Recognizing a RelE/ParE family toxin with a helical minibinder

A binding site that mixes nonpolar side chains with charged ones poses two problems at once: a partner must shield the hydrocarbon from water while leaving each charge solvated or paired. The target here, a type II toxin-antitoxin system RelE/ParE family toxin from Pseudomonadota, presents such a surface to a 72-residue minibinder. Every structure and outcome below reflects a computed view of the interface, not a laboratory measurement.

Target sequence: MSVFKTKLFHDWQKKEDIPDKSLCSAIDEMSRGLIDANLGGGLVKKRIARPGAGKSSGFRTLLATNKNDKWFFVYGFAKNDRDNIENQEIQALKKLAAVLLGMDVIAINKLLADKELKEICKYEK

Starting binder: MSELEKLKEAFRNAYASLKKFFEARGYDIDDEKFEEAVENISDVSEAIYYEFKLLQKAIKFIFEEGDRRARQ

The predicted pose of the binder on its target:
């Protein structure tokens, strides 16, 4: 199973001080079928709790996935900043999801080398 | 038409659509860099890679606009 995040998502994640561990826990839940919404076109929505639990809602993340061996974090927002995303934003993310899920390993490796993607949740024994 | 040439045509069409979008928001699009990218596409993987990079630019603009509206 391969988990990636786009550079755009990574920049947001670092601004919000979200650890990769929280993302990887969300992947484990989603691999067991715990997805908050299926938006179609390989785009899914997952809530992530805030570290240190406050009074505010946690984070909302959007992923491109085949619900099997490929997972790409593509967008995120805090509930405090936005209630939801607009339809034009969803449609743009669906186009991105189609491109990401259609990539072969050569295209993925080029994006990793160019730092447009980062791989996370690598488990070693 | 080969699959590679079909994908190059899709990339050109996406670029033409997004050029108007970017220019309307005050950003210049570098046609010379685009034509160089198309000329350097040698296989299906590279065509997909360049389409992703173009989409990432468009998504950045769309979401920056959405964030700006949400903060007003």
């Amino acid at each position: 199973m391969s988990v990636f995040k786009t550079k755009l998502f990574h920049d947001w994640q670092k601004k919000e001080d979200i650890p990769d561990k929280s993302l990887c826990s969300a992947i484990d839940e989603m691999s067991r079928g715990l997805i908050d919404a299926n938006l179609g076109g390989g785009l899914v929505k997952k809530r992530i709790a805030r570290p240190g639990a406050g009074k505010s809602s946690g984070f909302r993340t959007l992923l491109a996935t085949n619900k099997n061996d490929k997972w790409f974090f593509v967008y995120g927002f805090a509930k405090n900043d936005r209630d939801n995303i607009e339809n034009q934003e969803i449609q743009a993310l669906k186009k991105l999801a189609a491109v990401l899920l259609g990539m072969d390993v050569i295209a993925i490796n080029k994006l990793l080398a160019d730092k447009e993607l980062k791989e996370i949740c690598k488990y070693e024994k | 038409m080969s699959e590679l040439e079909k994908l190059k045509e899709a990339f050109r069409n996406a670029y033409a659509s997004l050029k108007k979008f970017f220019e309307a928001r005050g950003y210049d699009i570098d046609d010379e860099k685009f034509e160089e990218a198309v000329e350097n596409i040698s296989d299906v993987s590279e065509a997909i890679y360049y389409e992703f990079k173009l989409l990432q630019k468009a998504i950045k603009f769309i979401f920056e606009e959405g964030d700006r509206r949400a903060r007003q």

The starting binder engages through its third helix. Its I48, F52, L55 and I59 cover a nonpolar strip that includes target A92, L96, V99, L100, M103 and L111, while its F63 rests against target Y75, E89 and L93. At one end, binder S45 and Y49 hydrogen-bond to target D104 and D114; at the other, binder R69 forms a salt bridge with target E86. Each mutant is built on the running best, initially this design, and compared with it.

Carrying K to L at position 53, the binder forms a predicted interaction that roughly matches that of the running best. The lysine only grazes target E116, whereas leucine rests against it. Extra hydrocarbon beside a carboxylate presumably offers little, and K53 stays.

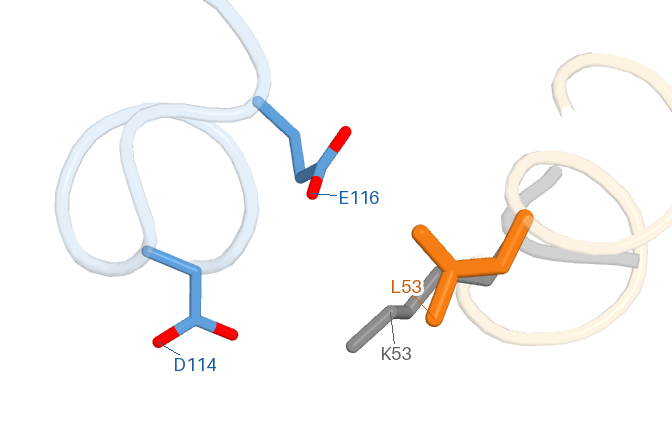
K to L at position 53 near target D114 and E116, with the old side chain gray, the new one orange and target residues blue. Throughout, dashed lines are the polar contacts of just the one model drawn; the discussion ignores those that don't recur across predictions.

Due to F to H at position 63, the modelled interaction is undermined. Phenylalanine lies against target Y75, E89 and L93, but the mutant cannot be placed reliably. A smaller, more polar ring may cover this patch poorly, and F63 is retained.

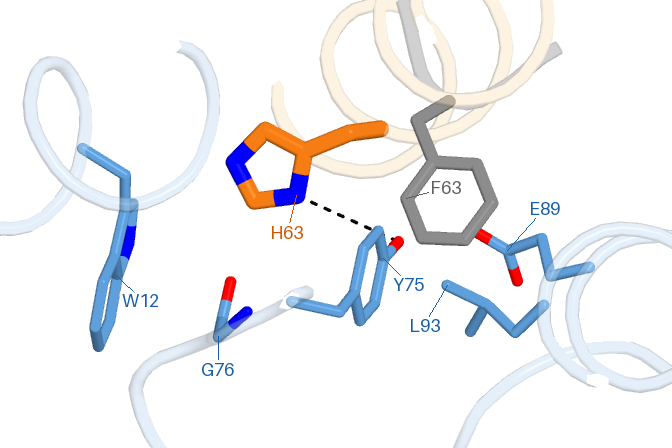
F to H at position 63, with target Y75, E89 and L93.

Combining G to D at position 66 with R to Q at position 69 is likely a large setback. Glutamine cannot keep the salt bridge to target E86, and aspartate puts a negative charge where glycine brushed target E89. Either could hurt beside these acids, though no dependable pose emerges to distinguish them. Both are dropped.

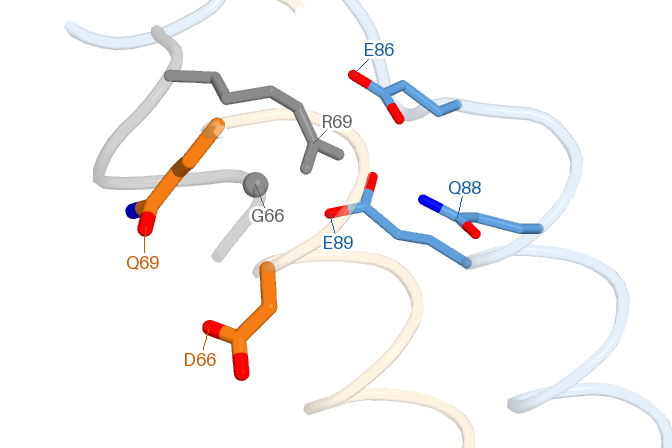
G to D at position 66 and R to Q at position 69, laid onto the earlier pose near target E86, Q88 and E89.

With I to A at position 62 and D to E at position 67, predicted binding is about level with the running best. The pose shifts: alanine gives up most of the contact with target E89, while the longer acid hydrogen-bonds to target Y75, which aspartate scarcely reached. Loss and gain may cancel, and neither substitution is kept.

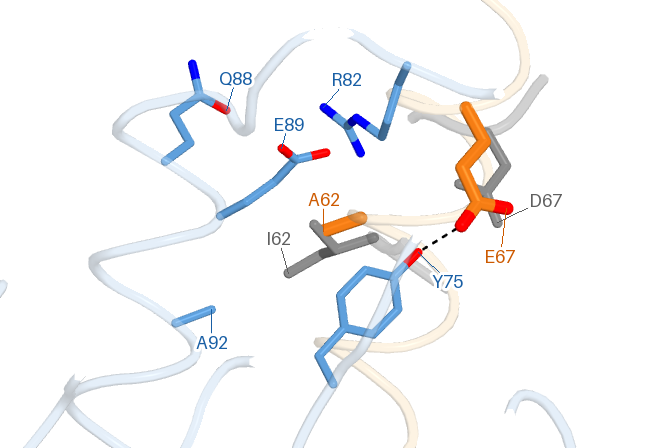
I to A at position 62 and D to E at position 67, with target Y75, R82 and E89.

Substituting F to W at position 52 weakens the computed interaction. Phenylalanine sits among target L96, L100, L111 and E116, in the heart of the nonpolar strip. The fused rings of tryptophan may be too broad for that space, although the mutant's placement is uncertain. It is set aside.

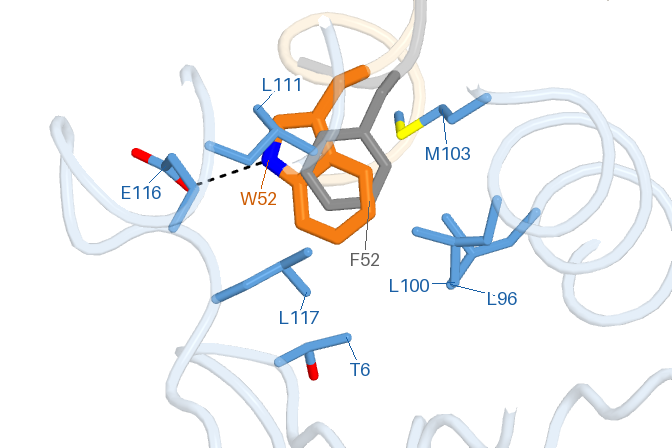
F to W at position 52, among target L96, L100, M103 and L111.

F to L at position 52 together with L to I at position 55 is likely a setback. One removes a ring from among the target's leucines; the other moves a branch closer to the backbone, opposite target K95, L96 and V99. Poorer shape matching is plausible, but no reliable pose confirms it, and the starting design stands.

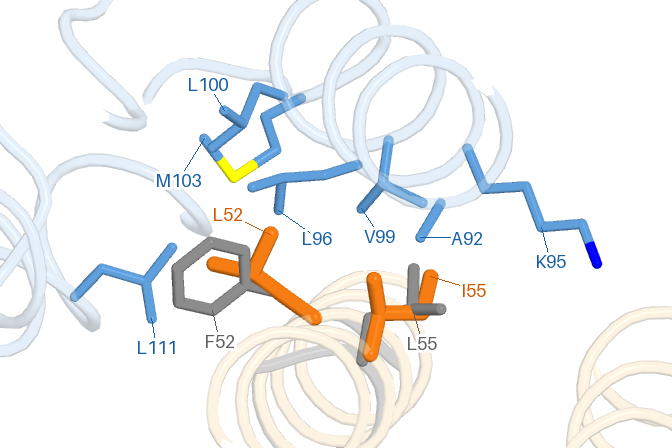
F to L at position 52 and L to I at position 55, with target K95, L96, V99 and L100.

Carrying I to Y at position 48 and I to V at position 59, the binder is predicted to bind more strongly than the running best. Tyrosine keeps the contact with target M103, adds G102 and A107, and hydrogen-bonds to the G102 backbone. Valine touches target A92 and L93 in place of A92 and L96, and binder Q56 picks up target T6 and L8. The tyrosine's mix of ring and hydroxyl is an attractive explanation, but its share is not isolated. Both substitutions enter the running best.

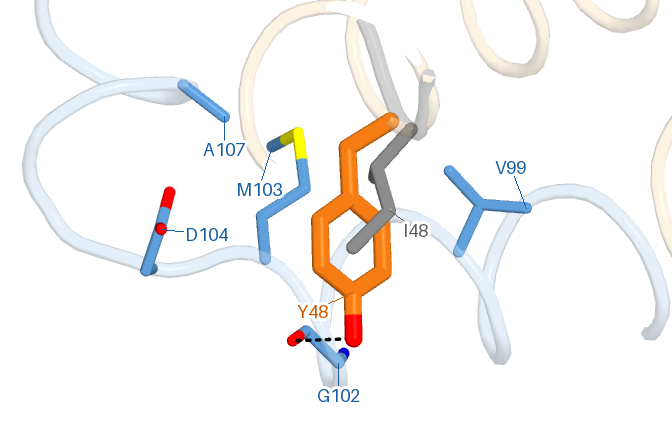
I to Y at position 48, with target G102, M103 and A107.

Due to F to L at position 52 and I to V at position 62, the predicted interaction is severely undermined. Both side chains shrink, one facing target T6, L96, L100 and L111, the other target E89, and no trustworthy pose remains. The pair is discarded. Leucine at 52 has now appeared in two losing mutants, though never alone.

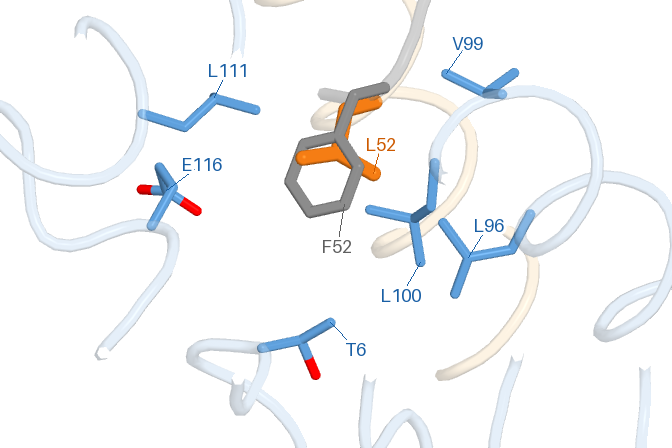
F to L at position 52, with target T6, L96, L100 and L111.

F to Y at position 52 is likely an improvement. The ring keeps target L96, L100 and L111 and exchanges T6 for M103. Binder D67 gains a hydrogen bond to target Y75 and binder Q56 moves from target T6 and L8 to L96, while binder R25 loses its bond to target Q88. Tyrosine preserves the six-membered ring, which seems to suit this space, but its hydroxyl has no evident partner. Y52 joins the running best.

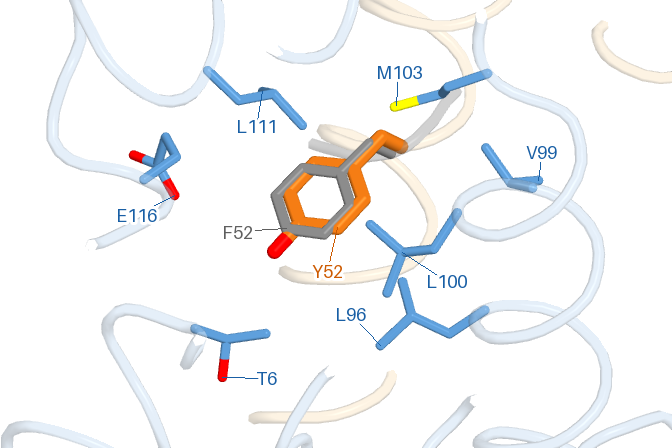
F to Y at position 52, among target L96, L100, M103 and L111.

With E to D at position 46, the binder's expected interaction is weaker than that of the running best. Glutamate only skims target K110, whereas aspartate forms a salt bridge with it, as does binder D43. Meanwhile binder Y52 loses target M103. Salt bridges often repay little of their desolvation cost, but the contacts do not clearly explain the decline. E46 stays.

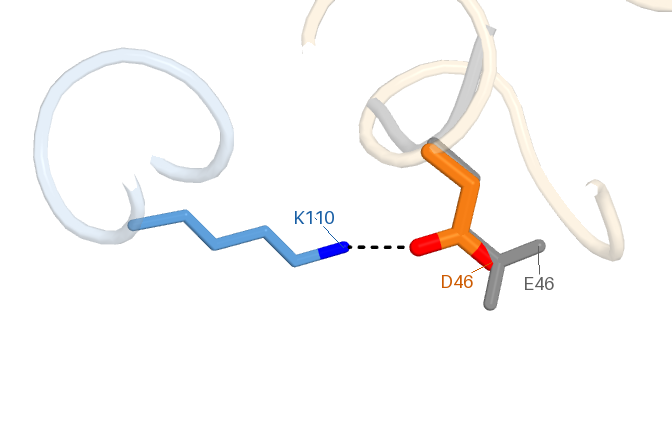
E to D at position 46, beside target K110.

Together, S to T at position 45 and Y to F at position 52 undermine the modelled interaction. Threonine still touches target I106 and A107 but lacks serine's hydrogen bond to D104. Phenylalanine keeps the tyrosine's neighbours and adds target T6 and E116, yet the bond from binder D67 to target Y75 disappears. The result agrees with the earlier preference for tyrosine and leaves the cost of threonine uncertain. Neither is adopted.

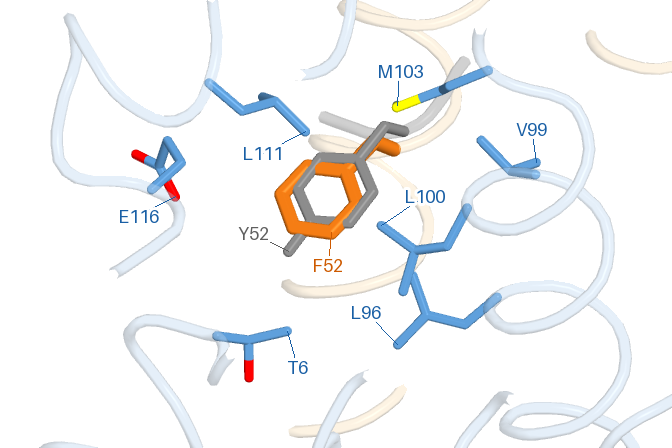
Y to F at position 52, with target T6, L96, M103 and E116.

I to M at position 62 paired with F to L at position 63 is probably a step backward. Methionine spreads from target E89 to Q88 and A92, and leucine still meets target Y75, E89 and L93, but binder V59 loses target L96. Touching the same neighbours need not mean fitting them as well as a flat ring does. The running best is unchanged.

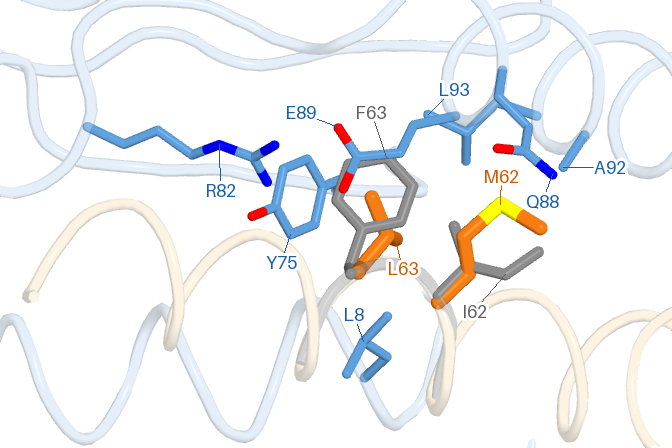
I to M at position 62 and F to L at position 63, with target Y75, Q88, E89 and L93.

Carrying N to D at position 13 and F to L at position 21, the binder forms a stronger predicted interaction than the running best. Both positions lie in the first helix and make no steady target contact before or after. Binder K60 newly touches target L8, so an indirect effect through the fold is possible, but the contacts leave the gain largely unexplained. Both are carried forward.

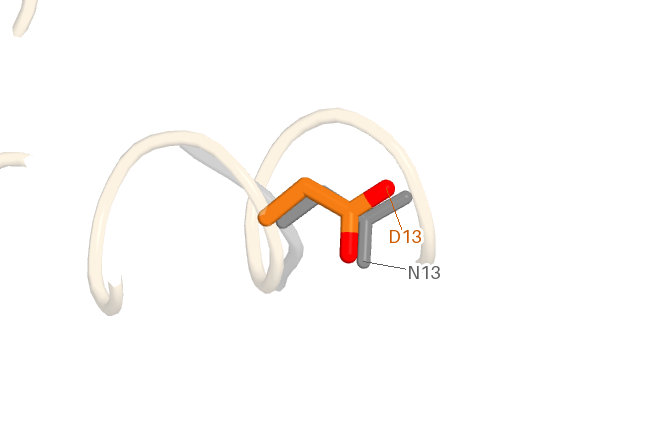
N to D at position 13, with no target residue close enough to be drawn.

Due to F to Y at position 63 and G to F at position 66, the computed interaction is greatly weakened. The ring at 63 keeps target Y75 but leaves I85, E89 and L93 for L8 and W12, hydrogen-bonding to the G76 backbone. Binder F66 leans on target R82, which glycine only grazed, and contacts with target A92, L96 and E116 are lost further along. The helix appears displaced, and neither substitution is kept.

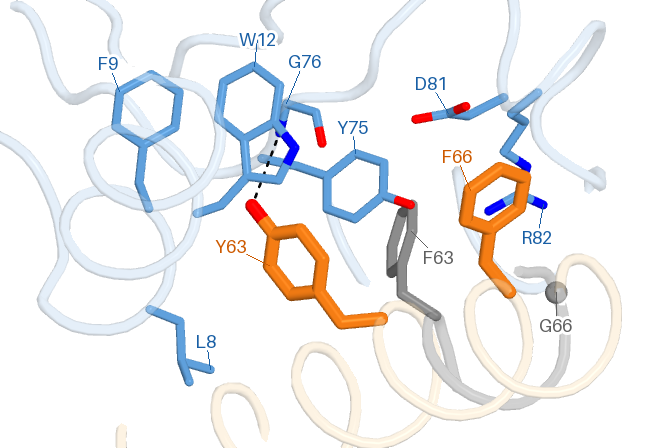
F to Y at position 63 and G to F at position 66, with target W12, Y75, G76 and R82.

Y to Q at position 48 with I to A at position 62 is likely a setback. Glutamine keeps the backbone hydrogen bond to target G102 and adds one to D104, but no longer lies against G102. Alanine retains target E89 and loses Q88. The extra bond apparently fails to make up for the lost surface, so Y48 and I62 remain.

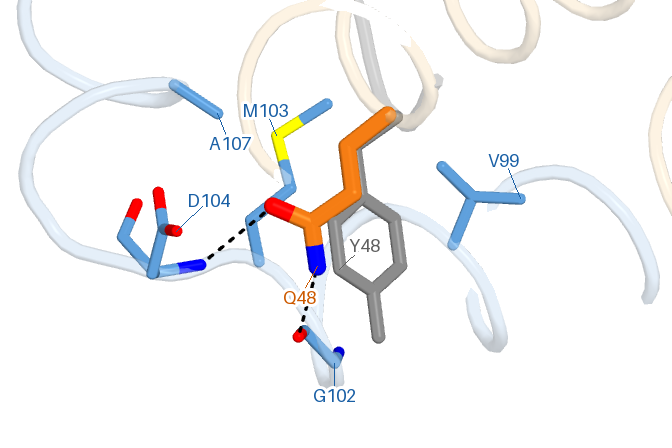
Y to Q at position 48, with target G102, M103 and D104.

With G to R at position 66, predicted binding is far weaker than that of the running best. Glycine lightly brushes target R82, E86 and E89; arginine lies against F77 and R82 and hydrogen-bonds to the G76 backbone. Binder V59 loses target A92 and L96, and binder Q56 also leaves L96. As aspartate and phenylalanine here also accompany large losses, the helix may need glycine's small size to sit close. G66 stays.

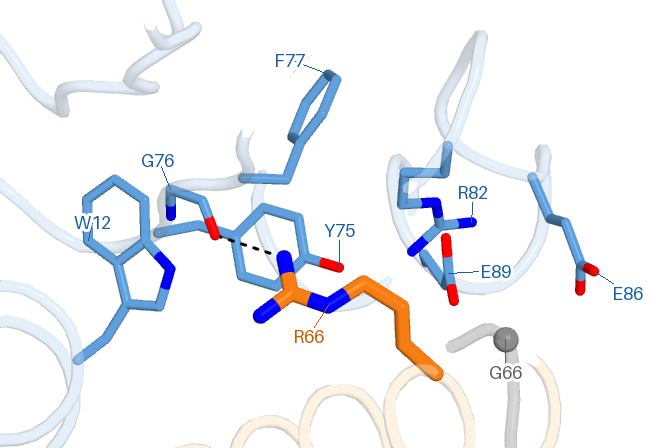
G to R at position 66, with target G76, F77 and R82.

Substituting F to K at position 63 sharply undermines the expected interaction. Like tyrosine before it, lysine abandons target I85, E89 and L93 for L8, W12 and the G76 backbone, while staying beside Y75. Binder I62 loses target Q88, and binder D67 its bond to target Y75. A charged tip probably cannot settle where the nonpolar ring does, and the mutant is dropped.

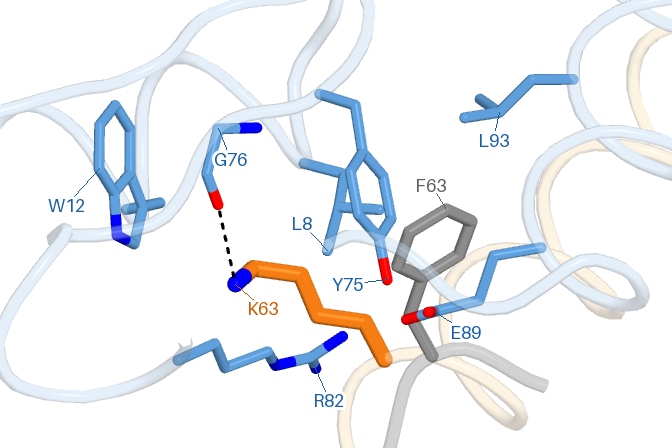
F to K at position 63, with target L8, W12, Y75 and G76.

The best design overall carries N to D at position 13, F to L at position 21, I to Y at position 48, F to Y at position 52 and I to V at position 59. It is predicted to bind far better than the starting design, with a confidently modelled interface.

Final binder: MSELEKLKEAFRDAYASLKKLFEARGYDIDDEKFEEAVENISDVSEAYYYEYKLLQKAVKFIFEEGDRRARQ

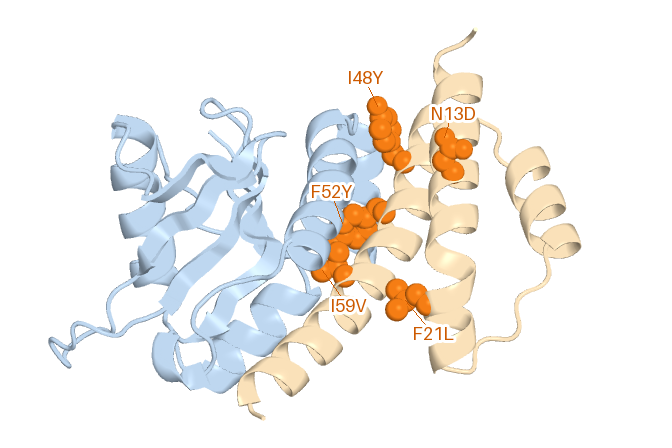
The final complex, with the target pale blue, the binder pale orange and side chains that differ from the start as orange spheres.

The predictions favor one helix laid along the target's nonpolar strip, with particular rings in particular places. Tyrosine at binder position 48 covers target M103 and bonds to the G102 backbone, tyrosine at 52 sits among target L96, L100, M103 and L111, and phenylalanine at 63 meets target Y75, I85, E89 and L93. Binder L55, V59 and I62 supply aliphatic packing between them. Polar pairs frame this core: binder S45 and Y49 with target D104 and D114, binder D67 with target Y75 and R82, and binder R69 with target E86.

The predictions also favor keeping glycine at 66 and avoiding polar or charged side chains at 63 and tryptophan at 52. Leucine at either of those ring positions looks unpromising too, though it appears only in paired substitutions. Above all, they give little reward for a new hydrogen bond or salt bridge when it comes with lost packing along the central strip.